The target was an acyl carrier protein from Pedobacter.

Target sequence: MPELNNTEIIELLRAKIADHVKIEIDQVDPARNLDEIGLSSLQAVIISGELEDVLEVEIDPMIMFENKTINEVAEKIMQLTNG

Starting antibody Fv, numbered sequentially along each chain: VH: QVQLQESGPGLVAPSQSLSITCTVSGFSLTFDGDNWVRQPPGKGLEWLGMISYIGSTYYNSALKSRLSISKDNSKSQVFLKMNSLHTDDTARYYCARVFSSTKSYWGQGTTVTVSS VL: DIVLTQSPASLSASVGETVTITCRASGNIGHNLAWYQQKQGKSPQLLVYYADILGDGVPSRFSGSGSGTQYSLKINSLQPDDFGSYYCQHGKRTKTFGGGTKLEIK

The predicted pose of the binder on its target:
Amino acid sequence: MPELNNTEIIELLRAKIADHVKIEIDQVDPARNLDEIGLSSLQAVIISGELEDVLEVEIDPMIMFENKTINEVAEKIMQLTNG
Amino acid sequence: QVQLQESGPGLVAPSQSLSITCTVSGFSLTFDGDNWVRQPPGKGLEWLGMISYIGSTYYNSALKSRLSISKDNSKSQVFLKMNSLHTDDTARYYCARVFSSTKSYWGQGTTVTVSS
Amino acid sequence: DIVLTQSPASLSASVGETVTITCRASGNIGHNLAWYQQKQGKSPQLLVYYADILGDGVPSRFSGSGSGTQYSLKINSLQPDDFGSYYCQHGKRTKTFGGGTKLEIK
Repeated sequence: MPELNNTEIIELLRAKIADHVKIEIDQVDPARNLDEIGLSSLQAVIISGELEDVLEVEIDPMIMFENKTINEVAEKIMQLTNG
Repeated sequence: QVQLQESGPGLVAPSQSLSITCTVSGFSLTFDGDNWVRQPPGKGLEWLGMISYIGSTYYNSALKSRLSISKDNSKSQVFLKMNSLHTDDTARYYCARVFSSTKSYWGQGTTVTVSS
Repeated sequence: DIVLTQSPASLSASVGETVTITCRASGNIGHNLAWYQQKQGKSPQLLVYYADILGDGVPSRFSGSGSGTQYSLKINSLQPDDFGSYYCQHGKRTKTFGGGTKLEIK
């Protein structure tokens, strides 16, 4: 399976969040608390499904709720894609 | 903003191969798959296949034996090849990015006529 | 491949009417369904994604509903600009389209 590195996963998350929240991607700080970015629960579920399509792995939507930052979500996703 | 533009041969003889290039420009951080869709004159949309961001390909099962999709990320290009053309392959061919954004992105399409 | 069956294949209605177009999937696709509008000579444009969420800039008189195998697109207060064809599309691995519905305004 093709693998994304940590930076690519962070950029993927930033792009998806920016698109759904309707803000510019440079306003999506990967170290900032996700609650502060304004992502809704529905948006988080939708984004997790879109990530499954891109990464071709199953992703529990709870990953978006159980982690505080994009950096933390990306780390968990790295664990899924690497084993 | 994402823009897609198809480039193809226009007229192709039956039994030959079709090659179409989709050039993607604009915001490069979208991690979308690239889809190929065709529409025969006066008829509906037919999904042909896609290549995912990470390079996996999926094809319409009815056409799979004749299709090949590839890409060159360094050139922001996606390629469609269809072998063994018939006159009923005459259609407008689109590249599109769908199911990965709150918008869909479509090229203008390129018309391919398969005729002797 | 999952087959999407749209009905009706064609529909005529007057300005101001409410119309509903349906899409039935041959297998469960959850919320992975989108609706498109295509006007004569133009590329398709997204109306609804995730079965019931409006795309960017889409008027609120459009709405989608459904899940699983049964989906609907509703157009309230039909406008002359709504003339065209409508397609559903699923996103479950292969992304096939329904057969389309041609909407004609009386």

All structures and binding outcomes described here were computed, not measured.

Light K92R, in CDR-L3, rendered the binder more potent in predicted binding than the starting design. The lysine had no steady partner, whereas the arginine lay against target E50 and D53 and formed a salt bridge with D53. Its broad guanidinium group probably suited this acidic stretch of helix. The mutant became the reference, the design to build on and compare against.

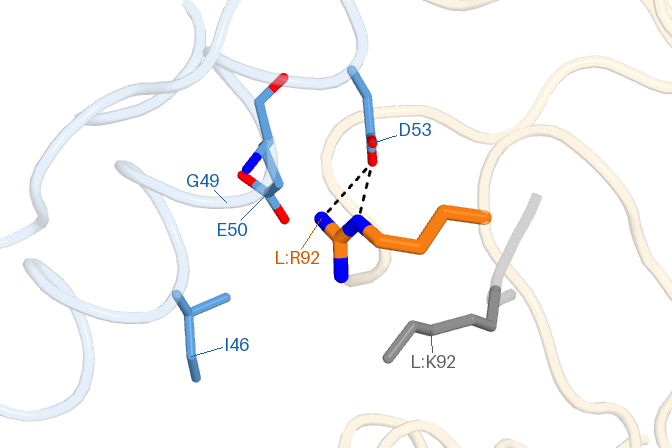
Light K92R near target I46, G49, E50 and D53, with the old binder overlaid on the new pose (old side chain gray, new orange, target residues blue). In every panel, a dashed line is a polar contact in that particular model; the text goes by what most predictions agree on, which may be fewer bonds.

Heavy T30K + heavy F99W was flagged for a predicted affinity gain. In CDR-H1, the lysine formed a salt bridge with target E11 that the threonine had lacked. In CDR-H3, the phenylalanine had rested on target A15 and D19, while the tryptophan only grazed K16. The new charge pair was a plausible cause, but was not tested alone. Both mutations were carried forward.

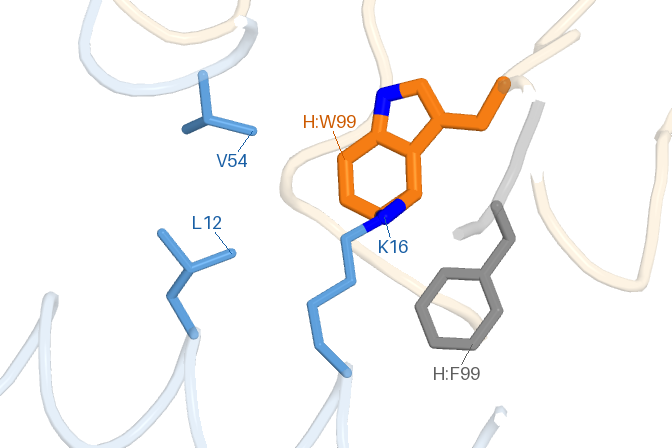
Heavy F99W near target L12, K16 and V54, with the old binder overlaid on the new pose.

For heavy S100R + light R93K, the computed binding strength shrank. The CDR-H3 serine had only brushed target E50, and its replacement formed a salt bridge with D53. Light position 93, however, lost its own bridge to target D53 and a hydrogen bond to the E52 backbone. This looked like a poor trade, though either mutation could have been responsible. Neither was kept.

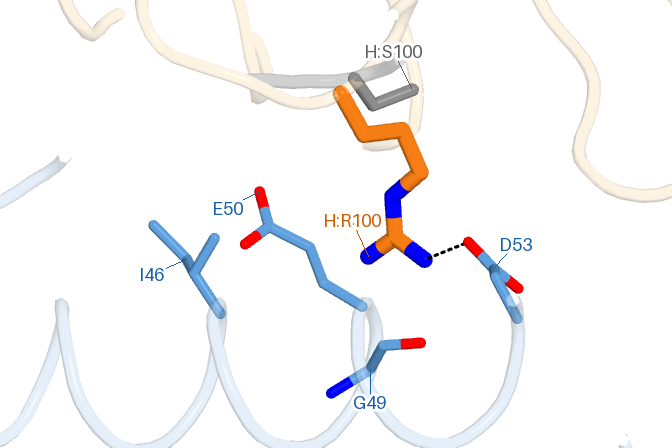
Heavy S100R near target I46, G49, E50 and D53.

Heavy I54L + light T94I made the binder more potent than the reference in modelled binding. In CDR-H2, the isoleucine had touched only target E56, while the leucine also reached P2, E3, L4 and L55. Leucine branches farther from the backbone, which may have fitted this partly nonpolar patch better. Light position 94 made no lasting contact either way, but an indirect contribution remained possible. Both mutations entered the reference.

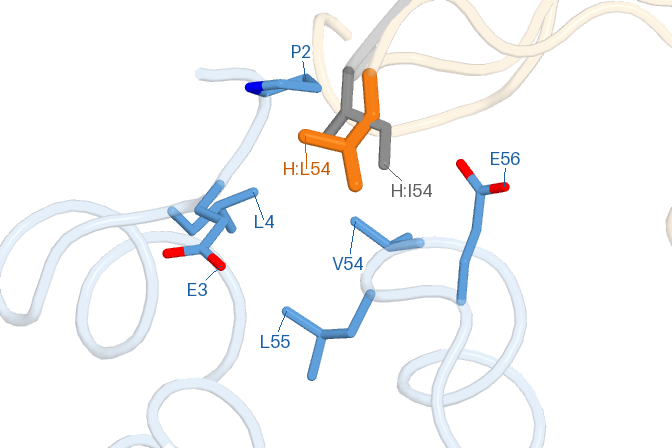
Heavy I54L near target P2, E3, L4, V54, L55 and E56.

Heavy Y58N drew a flag for a predicted loss of affinity. The CDR-H2 tyrosine had donated a hydrogen bond to E56, in a target loop. Asparagine can also donate, but it found no stable partner, presumably being too short. The reference stood.

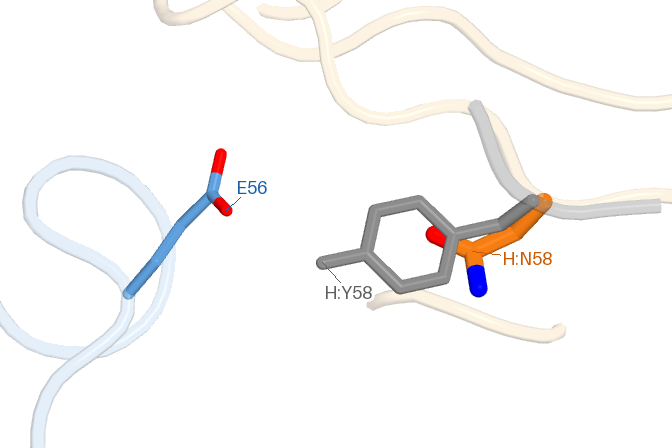
Heavy Y58N near target E56.

With heavy G33S, the expected binding strength grew. Neither residue at this CDR-H1 position held a contact with the target, so there was no direct explanation. Elsewhere, heavy Y53 gained packing against target V54, and heavy W99 gained packing and a backbone hydrogen bond with target K16, while heavy S101 and T102 lost contacts. The serine may have adjusted the neighbouring loops, and it was retained.

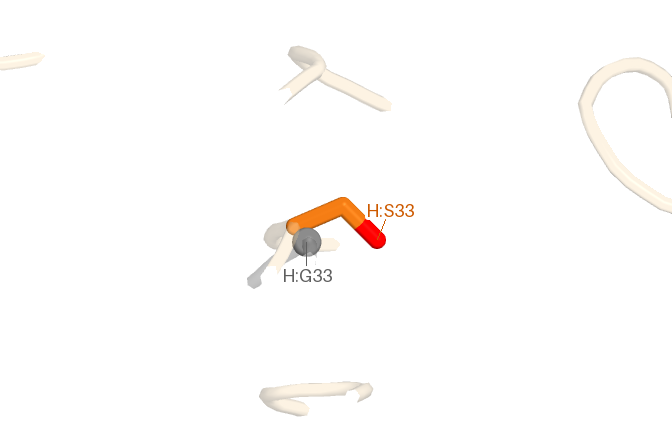
Heavy G33S, with no target residue close enough to draw.

Heavy S100K + light R92Y was predicted to render the binder far less potent. In the reference, heavy S100 skimmed target K16, D19 and E50, while light R92 hydrogen-bonded to the backbone of target G49 and paired with D53. The mutant could not be placed reliably on the target, so its contacts were unknown. Losing the salt bridge or crowding CDR-H3 could each have hurt. The pair was dropped.

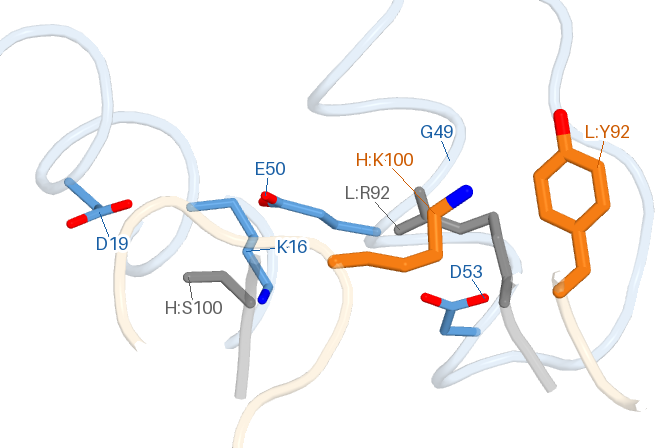
Heavy S100K + light R92Y, overlaid on the reference pose, near target K16, D19, G49, E50 and D53.

The flag on heavy S56F + heavy Y58A was a large predicted affinity loss. Both original CDR-H2 residues had hydrogen-bonded to target E56. The phenylalanine merely leaned against it, and the alanine had no steady contact. A nonpolar ring was probably poor compensation for two hydroxyls around a carboxylate. The reference was unchanged.

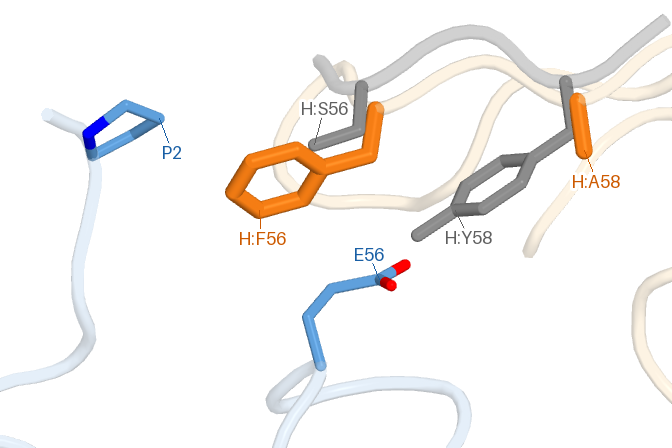
Heavy S56F + heavy Y58A near target P2 and E56.

For heavy K103R, the computed binding strength persisted at about the reference level. This CDR-H3 position kept its salt bridge with target D19 and added packing there, but the arginine also came near the positive charge of target K22. The effects may have cancelled, and the lysine stayed.

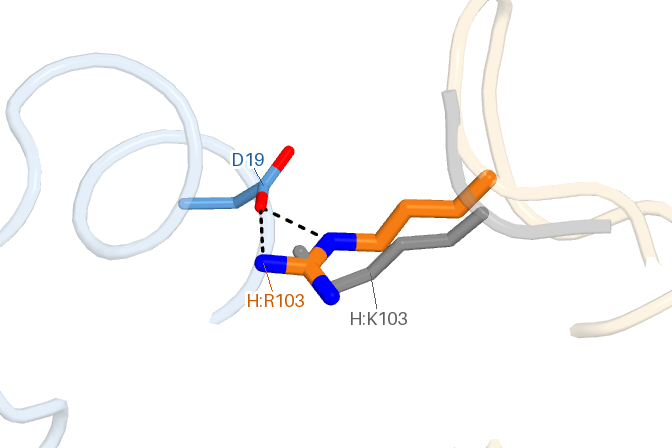
Heavy K103R near target D19.

Heavy L54G + light R92Y left the binder far less potent in modelled binding. The mutations removed the leucine that had covered target P2, E3, L4 and L55, and the arginine that had held target G49 and D53. No trustworthy pose emerged, so the loss of two anchors was only a likely explanation. Neither mutation was adopted.

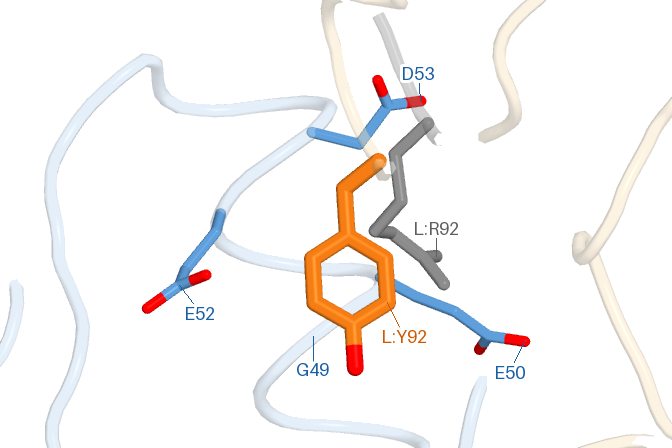
Light R92Y near target G49, E50, E52 and D53.

Heavy L54F + heavy W99F was flagged for a steep fall in predicted affinity. Heavy F54 touched target L4 and V54 but gave up P2, E3 and L55. Heavy F99 kept target A15 and D19 and the backbone hydrogen bond to K16, but no longer packed against K16. Heavy F31 and Y53 also lost packing, suggesting a wider disturbance of the nonpolar patch. The reference was retained.

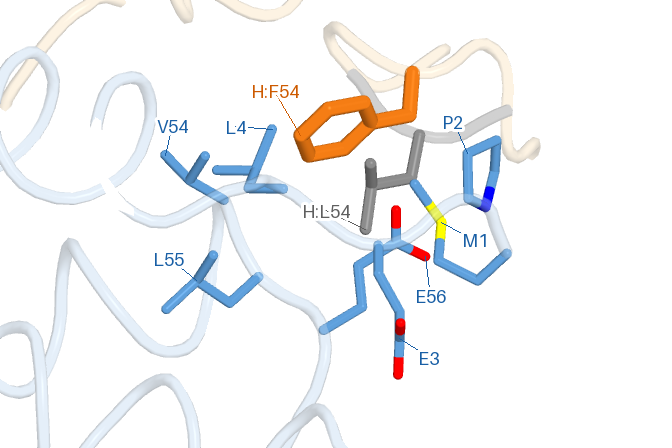
Heavy L54F near target M1, P2, E3, L4, V54, L55 and E56.

For heavy W99F + heavy S100R, the expected binding strength shrank sharply. The tryptophan had spanned target A15, K16 and D19, whereas the phenylalanine held none of them. The arginine exchanged the serine's glancing contacts for packing against target G49, without a salt bridge. Its bulk may have displaced CDR-H3, although the two effects could not be separated. The mutant was set aside.

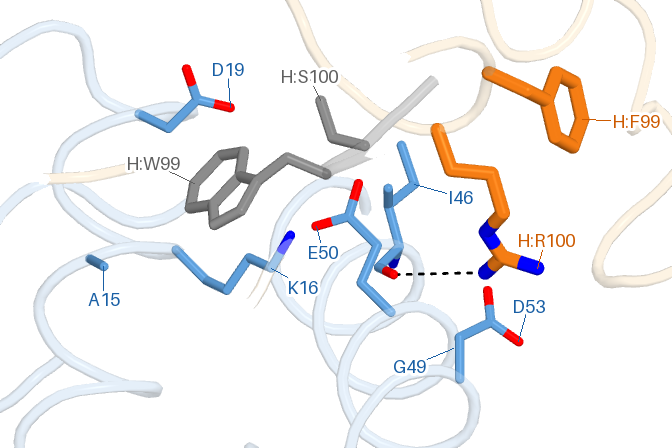
Heavy W99F + heavy S100R near target A15, K16, D19, I46, G49, E50 and D53.

Heavy Y58G was modelled as making the binder much less potent. The hydrogen bond to target E56 disappeared, and heavy Y53, L54 and W99 each lost some packing. As with asparagine, the tyrosine's reach appeared to be missed, and glycine may also have loosened the backbone. The tyrosine stayed.

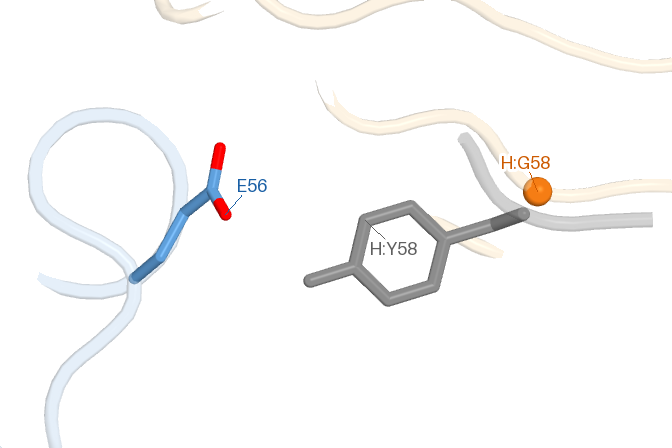
Heavy Y58G near target E56.

Heavy S100M raised a flag for a large loss of computed affinity. Where the serine had hardly met the target, methionine pressed against L12, K16, E50 and V54. Meanwhile, heavy W99 lost its backbone hydrogen bond to target K16, and heavy Y53 lost target V54. The added bulk probably disturbed more useful contacts than it supplied, consistent with the decline of the mutants carrying arginine or lysine here. It was not kept.

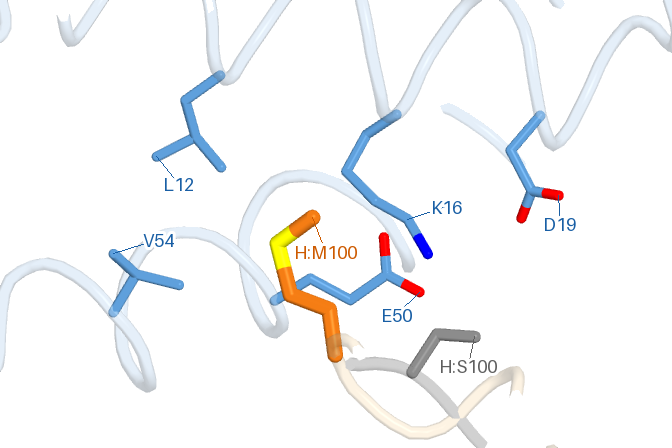
Heavy S100M near target L12, K16, D19, E50 and V54.

With heavy Y53W, in CDR-H2, the predicted binding strength fell steeply. The tryptophan preserved the tyrosine's contacts with target L4 and V54 and added a hydrogen bond to the V54 backbone, so local contacts did not explain the result. The larger ring may have shifted its neighbours: heavy L54 lost target E3 and L55, and heavy K30 switched from target E11 to E8. The reference stood.

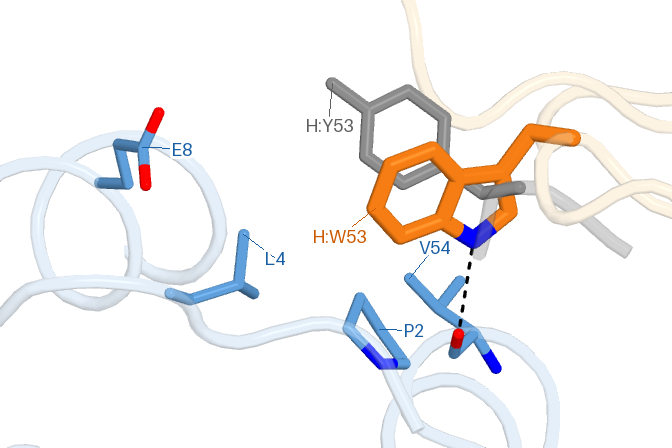
Heavy Y53W near target P2, L4, E8 and V54.

Heavy Y58F + light R93N rendered the binder far less potent in the prediction. Without its hydroxyl, heavy position 58 lost the hydrogen bond to target E56. Light position 93 moved from target E56 to D53 and gave up a positive charge beside an acidic surface. Either change could have been costly, and neither was carried forward.

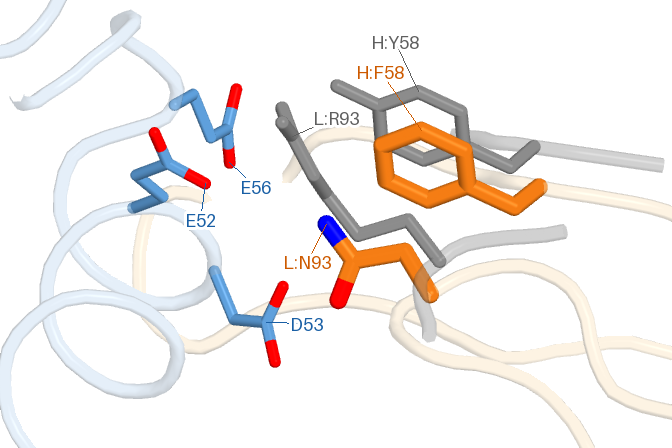
Heavy Y58F + light R93N near target E52, D53 and E56.

The best design overall carried heavy T30K + G33S + I54L + F99W and light K92R + T94I. Its interface was modelled with confidence, and its predicted binding was far better than that of the starting design.

Final sequence: VH: QVQLQESGPGLVAPSQSLSITCTVSGFSLKFDSDNWVRQPPGKGLEWLGMISYLGSTYYNSALKSRLSISKDNSKSQVFLKMNSLHTDDTARYYCARVWSSTKSYWGQGTTVTVSS VL: DIVLTQSPASLSASVGETVTITCRASGNIGHNLAWYQQKQGKSPQLLVYYADILGDGVPSRFSGSGSGTQYSLKINSLQPDDFGSYYCQHGRRIKTFGGGTKLEIK

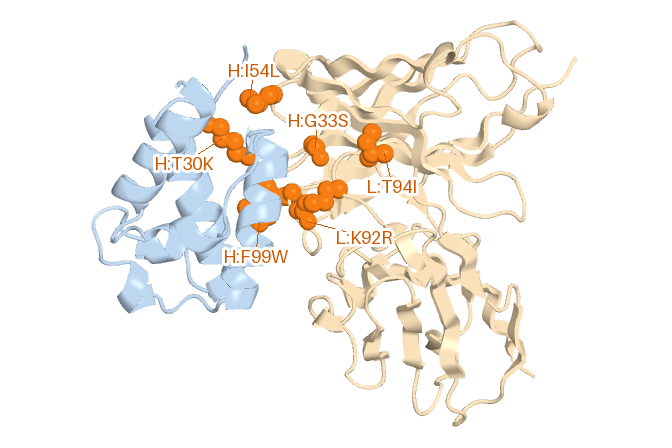
The whole final complex, with the target pale blue, the binder pale orange and side chains that differ from the start as orange spheres.

The predictions favored positive side chains facing the target's acidic helices: heavy K30 at target E11, lysine or arginine at heavy 103 against target D19, and arginine in preference to lysine at light 92 against target D53. Light D56 supplied the reverse pairing with target K22. Target E56 was served by hydrogen bonds from heavy S52, S56 and Y58, with light R93 alongside.

The favored packing placed aromatic heavy F31 and Y53 on target L4 and V54, aliphatic heavy L54 on the target's N-terminal loop and L55, and heavy W99 across target A15, K16 and D19. Light Y50 and I53 covered target L42. Serine was preferred at heavy 33 and 100 despite little or no direct contact.

The predictions argued against replacing heavy Y58 or enlarging heavy Y53 or S100, even when the larger residue added contacts. They also disfavored giving up heavy L54, S56 or W99, or light R92 or R93, although those losses were seen only in double mutants.